The target is a bacterial DUF1284 domain-containing protein.

Target sequence: MTDDNRAEVSRWRPHHIYCEPFLAGNFPDRGERFDQIGDKIRETMQSGTDTIIEIIEGVDELCQTCPLCQNNRCQSPNGDEDAVRKWDAIVLKGLGVSYGEKRSAQEFRSLIKQKAPLDFCRTRCRWRDACSVFG

Starting minibinder, 82 residues: QRLRIRVKGKGRRPSPRERRAVRHALAMVAARYGITPRELASWAGARVIVEQKSRNRFNVVVLAREPDGKPLRVRLRIRVPN

The predicted pose of the binder on its target:
């Protein structure tokens, strides 16, 4: 199979697509590769490199570089895979999209501009004070 | 006790943008620990060192002592847009 001209599809989970561009910073304690993928997501969702994004359930490209991801599950002390999947489901529902959908980054940026901030952002999100989604 | 903020390598008070960077850093560390920024700032020895690296980028170090006595030292890279 020879498809070197095929556009790269980025496979990212909902809260990485929605939340990463609004968070004020990052911790450098997860390694250089994690930081690079996080920057890729933020740049894609903020600036204008237009790529195809598949919104997926569970561990994604960023998670796979994280030292806290073991056995295909997030093991973060401030939110494990079960908690993060609930967060993802909130984002998925709030954006009105389904797992497995492929859209351009521009389409996702437009959707987020239309829908953000979600009710969760105002009422329950513990990252609220570190998040620029409100302005 | 009032949170102490030091601008790295400077004797001056933090600028408004440096204070924004510190606020964001405290919020991120607090969220990681499942507490509020106010609770984090109340921990023994709580203090922050901020360094502006460029117009919109800051390095922040948050220092404190956890309630169980364990030292906390967390570094962050913070972005403050224009």
């Amino acid at each position: 199979m020879t498809d070197d001209n095929r556009a790269e599809v980025s496979r990212w989970r909902p809260h990485h697509i929605y939340c990463e561009p609004f968070l004020a910073g990052n911790f450098p304690d997860r390694g250089e590769r994690f930081d690079q993928i996080g920057d890729k997501i933020r740049e894609t969702m903020q600036s204008g490199t237009d790529t195809i994004i598949e919104i997926i359930e569970g561990v994604d490209e960023l998670c796979q570089t994280c030292p806290l991801c073991q056995n295909n599950r997030c093991q973060s002390p401030n939110g494990d895979e079960d908690a993060v999947r609930k967060w993802d489901a909130i984002v998925l529902k709030g954006l009105g999209v389904s797992y497995g959908e492929k859209r351009s980054a521009q389409e996702f940026r437009s959707l987020i501009k239309q829908k953000a901030p979600l009710d969760f952002c105002r009422t329950r999100c513990r990252w609220r004070d570190a998040c620029s989604v409100f302005g | 006790q009032r949170l102490r903020i030091r601008v790295k390598g400077k004797g001056r008070r933090p600028s408004p943008r440096e204070r924004r960077a510190v606020r964001h850093a405290l919020a991120m560390v607090a969220a990681r620990y499942g507490i509020t920024p106010r609770e984090l700032a109340s921990w023994a020895g709580a203090r922050v060192i901020v360094e502006q690296k460029s117009r919109n980028r800051f390095n922040v170090v948050v220092l404190a002592r956890e309630p169980d006595g364990k030292p906390l030292r967390v570094r962050l890279r913070i972005r403050v847009p224009n």

All structures here are computed rather than measured, so every effect on binding is a prediction.

Round 1 makes the binder mutations R32->Y/I78->Y. The resulting complex is likely looser than with the starting design. Binder R32, on helix 1, starts in a salt bridge with target D29, while I78, on strand 4, only grazes target A24 and G25. The variant cannot be placed reliably on the target, and this round does not separate the effects of the two tyrosines. The starting sequence remains the working design.

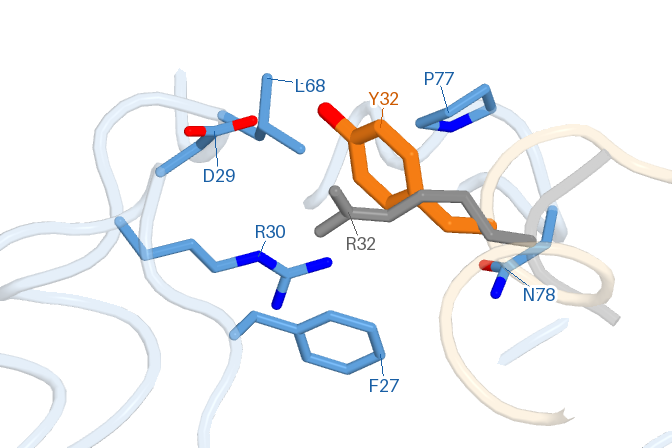
Binder R32->Y with target F27, D29, R30, L68, P77 and N78, showing the old side chain in gray, the new one in orange and target residues in blue. Each close-up shows one of several predicted models, with close polar atoms joined by dashes; only those that persist from model to model count as bonds in the text.

Round 2 tries R75->E on strand 4. With it in place, the binder is predicted to match the working design. The arginine just brushes target P28, and the glutamate brushes target F27 and P28. Such marginal contact may explain why reversing the charge matters little here. The mutation is not kept.

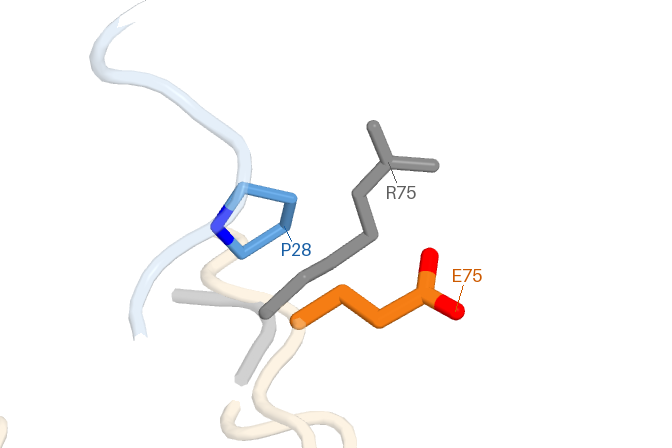
Binder R75->E beside target P28.

Round 3 introduces M28->E/A31->F into helix 1, and the predicted affinity is compromised. Binder M28 nestles among target G25, F27, W127 and A130, and binder A31 rests against the same tryptophan. The variant has no dependable binding geometry. A charge in this largely nonpolar patch could be costly, as could a ring in the space of a methyl group. Both mutations are dropped.

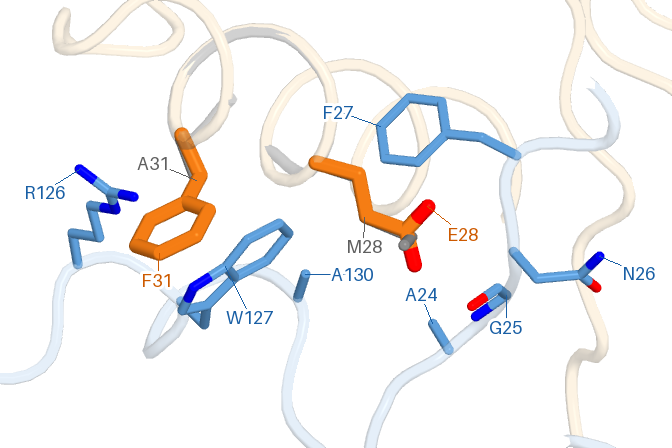
Binder M28->E/A31->F laid onto the working design's pose, with target residues including G25, F27, W127 and A130.

Round 4 tests R32->D/R77->K. As far as binding goes, the pair is expected to be detrimental. Besides the bridge from binder R32 to target D29, it involves binder R77, which forms a salt bridge with target D35 and a backbone-to-backbone hydrogen bond with target N26. The new contacts are uncertain, and neither mutation can be blamed alone. The working design stands.

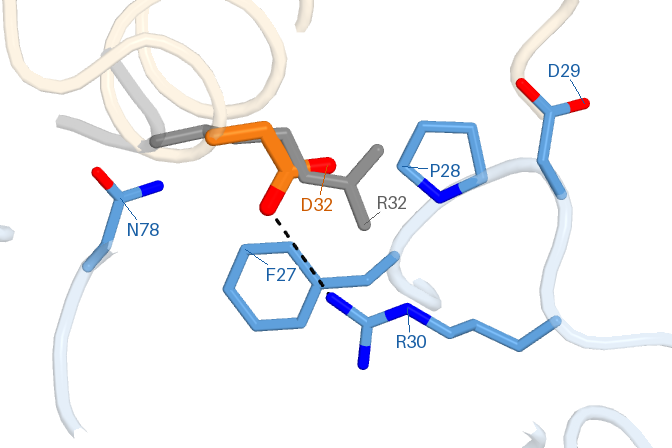
Binder R32->D with target F27, P28, D29, R30 and N78.

Round 5 makes A27->I on helix 1. The complex is likely looser than with the working design. Binder A27 lies against target D129 and A130, and with isoleucine no clear bound arrangement emerges. The helix probably approaches too closely here to fit a branched side chain, so alanine stays.

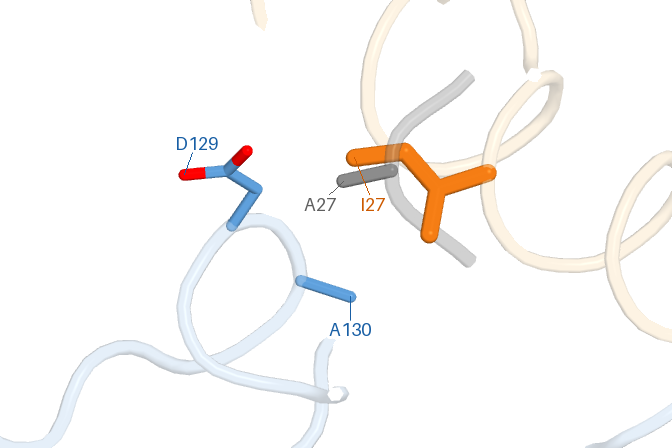
Binder A27->I beside target D129 and A130.

Round 6 tries M28->R. With it in place, the binder is predicted to underperform the working design. Methionine's fit against target G25, F27, W127 and A130 gives way to an unresolved interface. Arginine is also long and flexible, which suggests that the patch needs nonpolar character as well as reach. Methionine is retained.

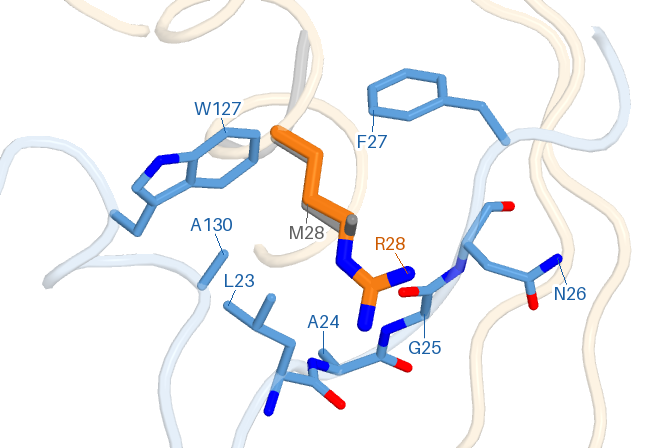
Binder M28->R laid onto the working design's pose, with target residues including L23, G25, F27, W127 and A130.

Round 7 introduces A27->L/I78->V, and the computed affinity falls. The variant cannot be positioned with confidence. Leucine may crowd target D129 and A130, as inferred for isoleucine, although shortening binder I78 near target A24 and G25 could also contribute. Neither is carried forward.

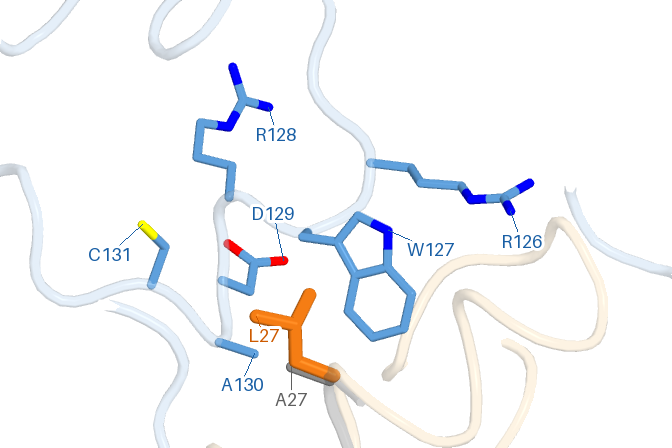
Binder A27->L laid onto the working design's pose, with target R126 through C131.

Round 8 tests M28->T/R32->H. For binding, the pair is predicted to be detrimental. No trustworthy contacts replace the methionine's packing or the arginine's salt bridge. Threonine may be too short and polar to span target F27 and W127, but its effect is entangled with that of the histidine. Both are set aside.

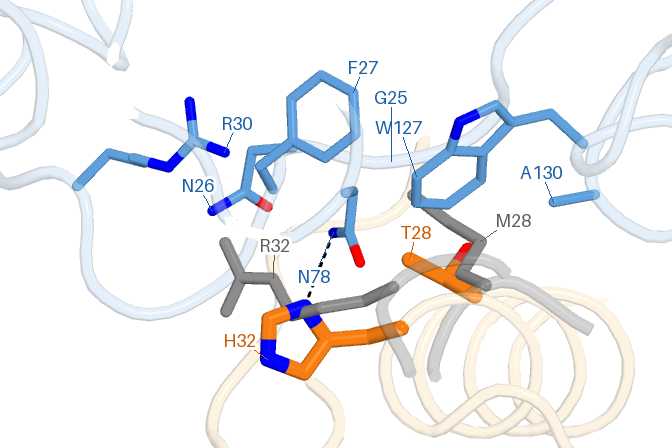
Binder M28->T/R32->H with target residues including F27, R30, N78 and W127.

Round 9 makes R32->E. The complex is likely far tighter than with the working design. Where arginine pairs with target D29, glutamate pairs with target R30, lies against target F27 and P77, and shares a backbone-to-backbone hydrogen bond with target N78. Target D29 finds a new partner in binder R75, which now meets it in a salt bridge.

The charge reversal thus appears to satisfy both neighboring target charges. The aspartate of round 4 is also acidic, but it may lack the reach, or the accompanying R77->K may mask a benefit. R32->E enters the working design.

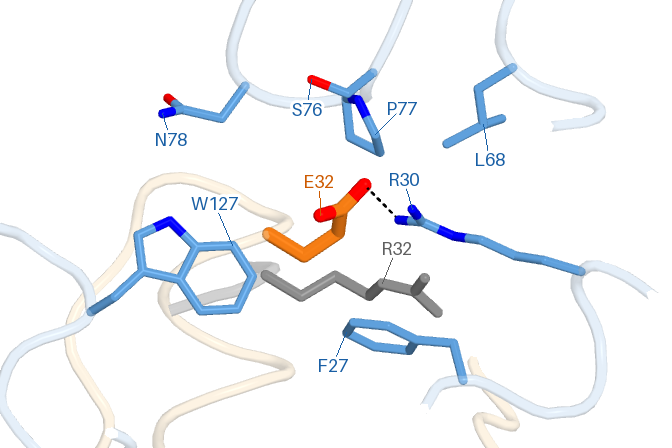
Binder R32->E with target F27, R30, L68, S76, P77, N78 and W127.

Round 10 tries H24->L on helix 1. With it in place, the binder is predicted to outperform the working design. Both side chains sit against target A24, and binder M28 loses a contact with target L23. Leucine plausibly suits the alanine's methyl group better than a polar imidazole does, though no added contact accounts for the gain. H24->L is kept.

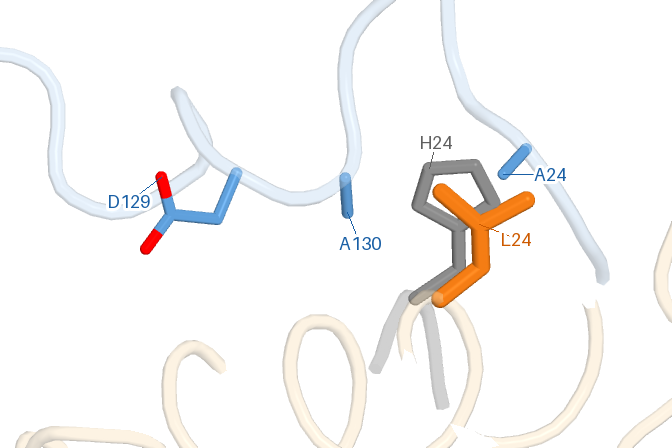
Binder H24->L with target A24, D129 and A130.

Round 11 introduces R13->L into a binder loop, and the modeled affinity is conserved. Neither residue touches the target consistently, so trading charge for a hydrophobic group seems to leave the interface alone. The mutation is not adopted.

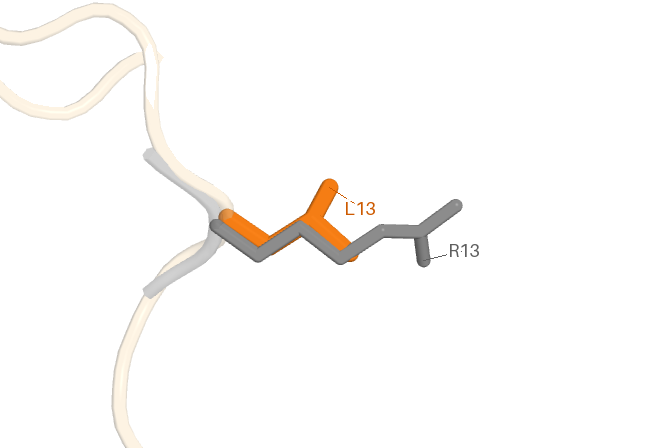
Binder R13->L, with no target residue close enough to draw.

Round 12 tests G11->N in the same loop. As far as binding goes, it is expected to be neutral. Asparagine offers hydrogen-bonding groups but, like glycine, finds no lasting partner on the target. Glycine stays.

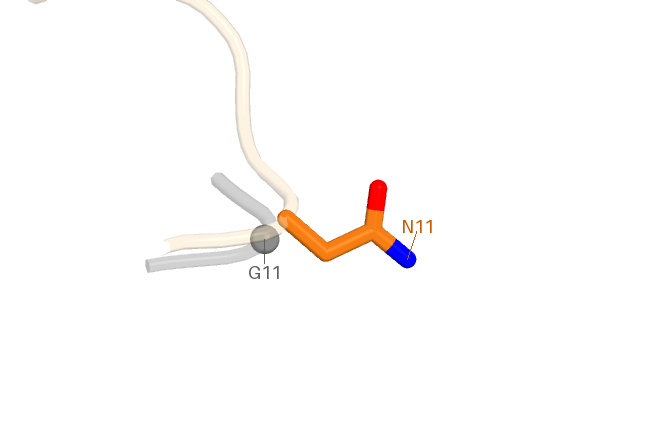
Binder G11->N, with no target residue within drawing range.

Round 13 makes P37->G/V74->K, on helix 2 and strand 4 respectively. The complex is likely looser than with the working design. Glycine gives up the proline's faint contact with target D129. Lysine trades the valine's packing against target F27 for contact with target P28 and a salt bridge to target D29.

Elsewhere, binder L76 meets target P28, and the backbones of binder E32 and R77 add hydrogen bonds to target N78 and N26. However, binder M28, E32 and R75 lose their packing against target W127, P77 and D29, respectively. The new polar contacts apparently do not repay the lost packing, and glycine may also loosen helix 2. Neither mutation is isolated, and neither is kept.

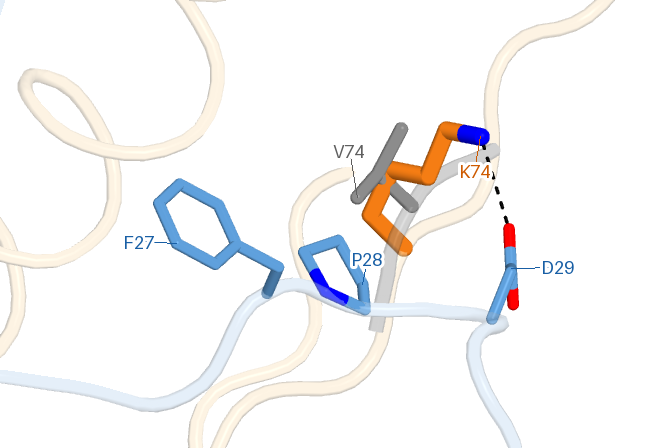
Binder V74->K with target F27, P28 and D29.

Round 14 tries I78->Y alone. With it in place, the binder is predicted to fall far short of the working design. Isoleucine only skims target A24 and G25, yet tyrosine leaves no credible docked arrangement. Its ring may crowd the target or disturb strand 4, where the flanking binder residues R77 and R79 bond to the target's backbone. The same mutation could have contributed to the result of round 1. Isoleucine stays.

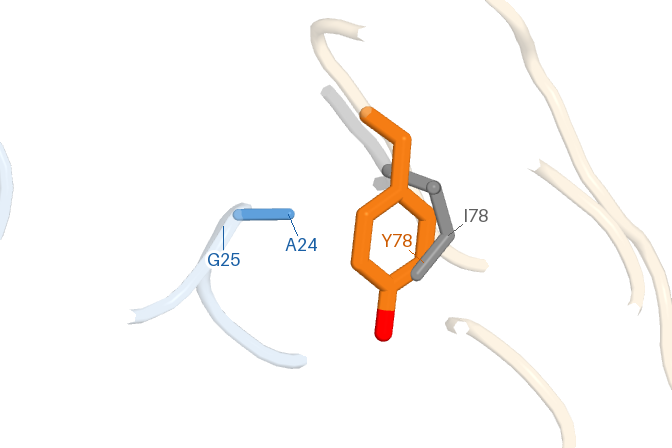
Binder I78->Y beside target A24 and G25.

Round 15 introduces I5->V into strand 1, and the predicted affinity is essentially unchanged. Neither side chain has a stable contact with the target. Binder M28 regains its contact with target L23 without evident benefit, and the mutation is left out.

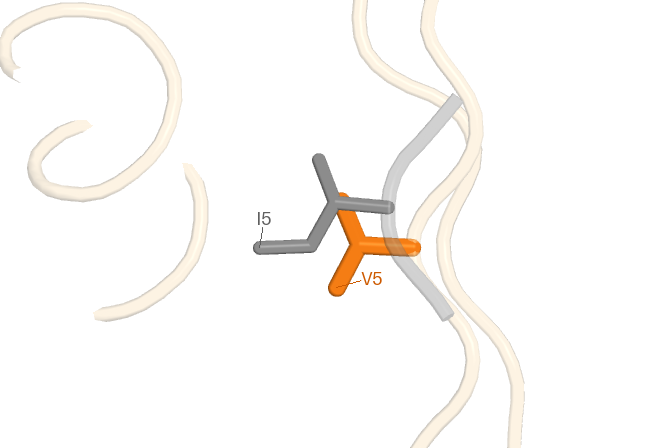
Binder I5->V, with no target residue near enough to show.

Round 16 tests A30->R/S42->T, on helices 1 and 2. For binding, the pair is predicted to be beneficial. Binder position 30, previously without a steady contact, now hydrogen bonds through its backbone to target N78, while position 42 stays off the interface. Binder E32 gains a hydrogen bond to target S76 and packing against target W127. Binder M28 loses contact with target A130, and binder R79 loses a hydrogen bond to target N26.

Since neither new side chain grips the target, a small shift in how helix 1 sits is a plausible cause, but neither mutation can be credited alone. Both are kept.

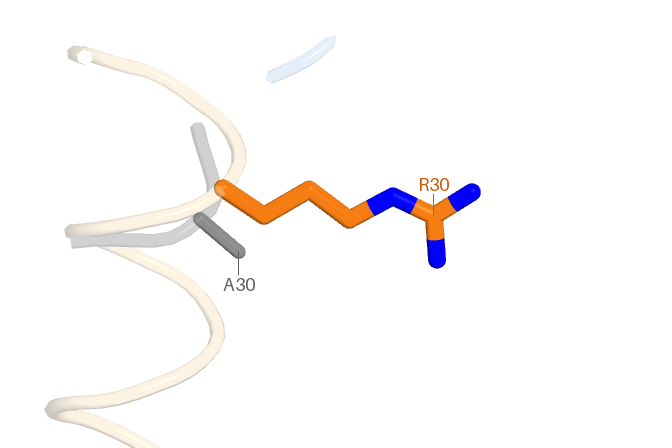
Binder A30->R, with no target residue close enough to draw.

The best design overall carries H24->L/A30->R/R32->E/S42->T and is predicted to bind far better than the start, with a confidently modeled interface.

Final sequence: QRLRIRVKGKGRRPSPRERRAVRLALAMVRAEYGITPRELATWAGARVIVEQKSRNRFNVVVLAREPDGKPLRVRLRIRVPN

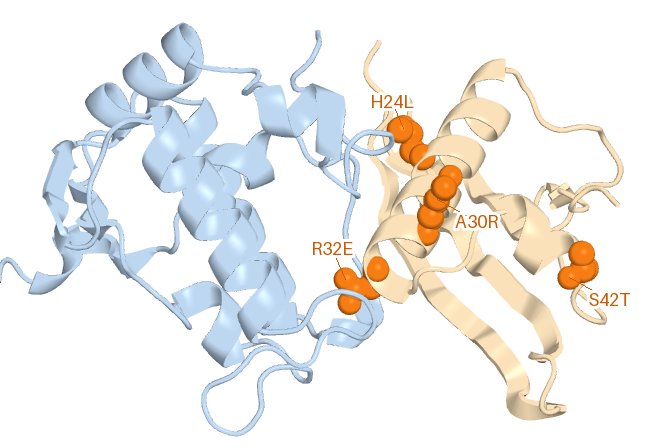
The whole final complex, with the target in pale blue, the binder in pale orange and side chains that differ from the start as orange spheres.

The predictions favor a binder that engages this target through helix 1 and strand 4. On the helix, they favor leucine at 24 against target A24, a small alanine at 27 against target D129 and A130, and a flexible, nonpolar methionine at 28 against target F27 and W127. Alanine at 31 fits against target R126 and W127. The largest predicted gain comes from glutamate at 32, which reaches target R30 and the target loop around S76 and N78. Binder R30 and T42 are supported only as a pair.

On the strand, the favored design keeps hydrophobic V74 and L76 against target F27, and positive R75 and R77 opposite target D29 and D35. The backbones of binder R77 and R79 pair with target N26 and A24.

The predictions argue against larger side chains at binder position 27, charge at 28 and tyrosine at 78, and more tentatively against trading packing on the target's aromatic residues for extra polar contacts. The mutations tried at binder positions 5, 11 and 13, away from the interface, offer no predicted gain.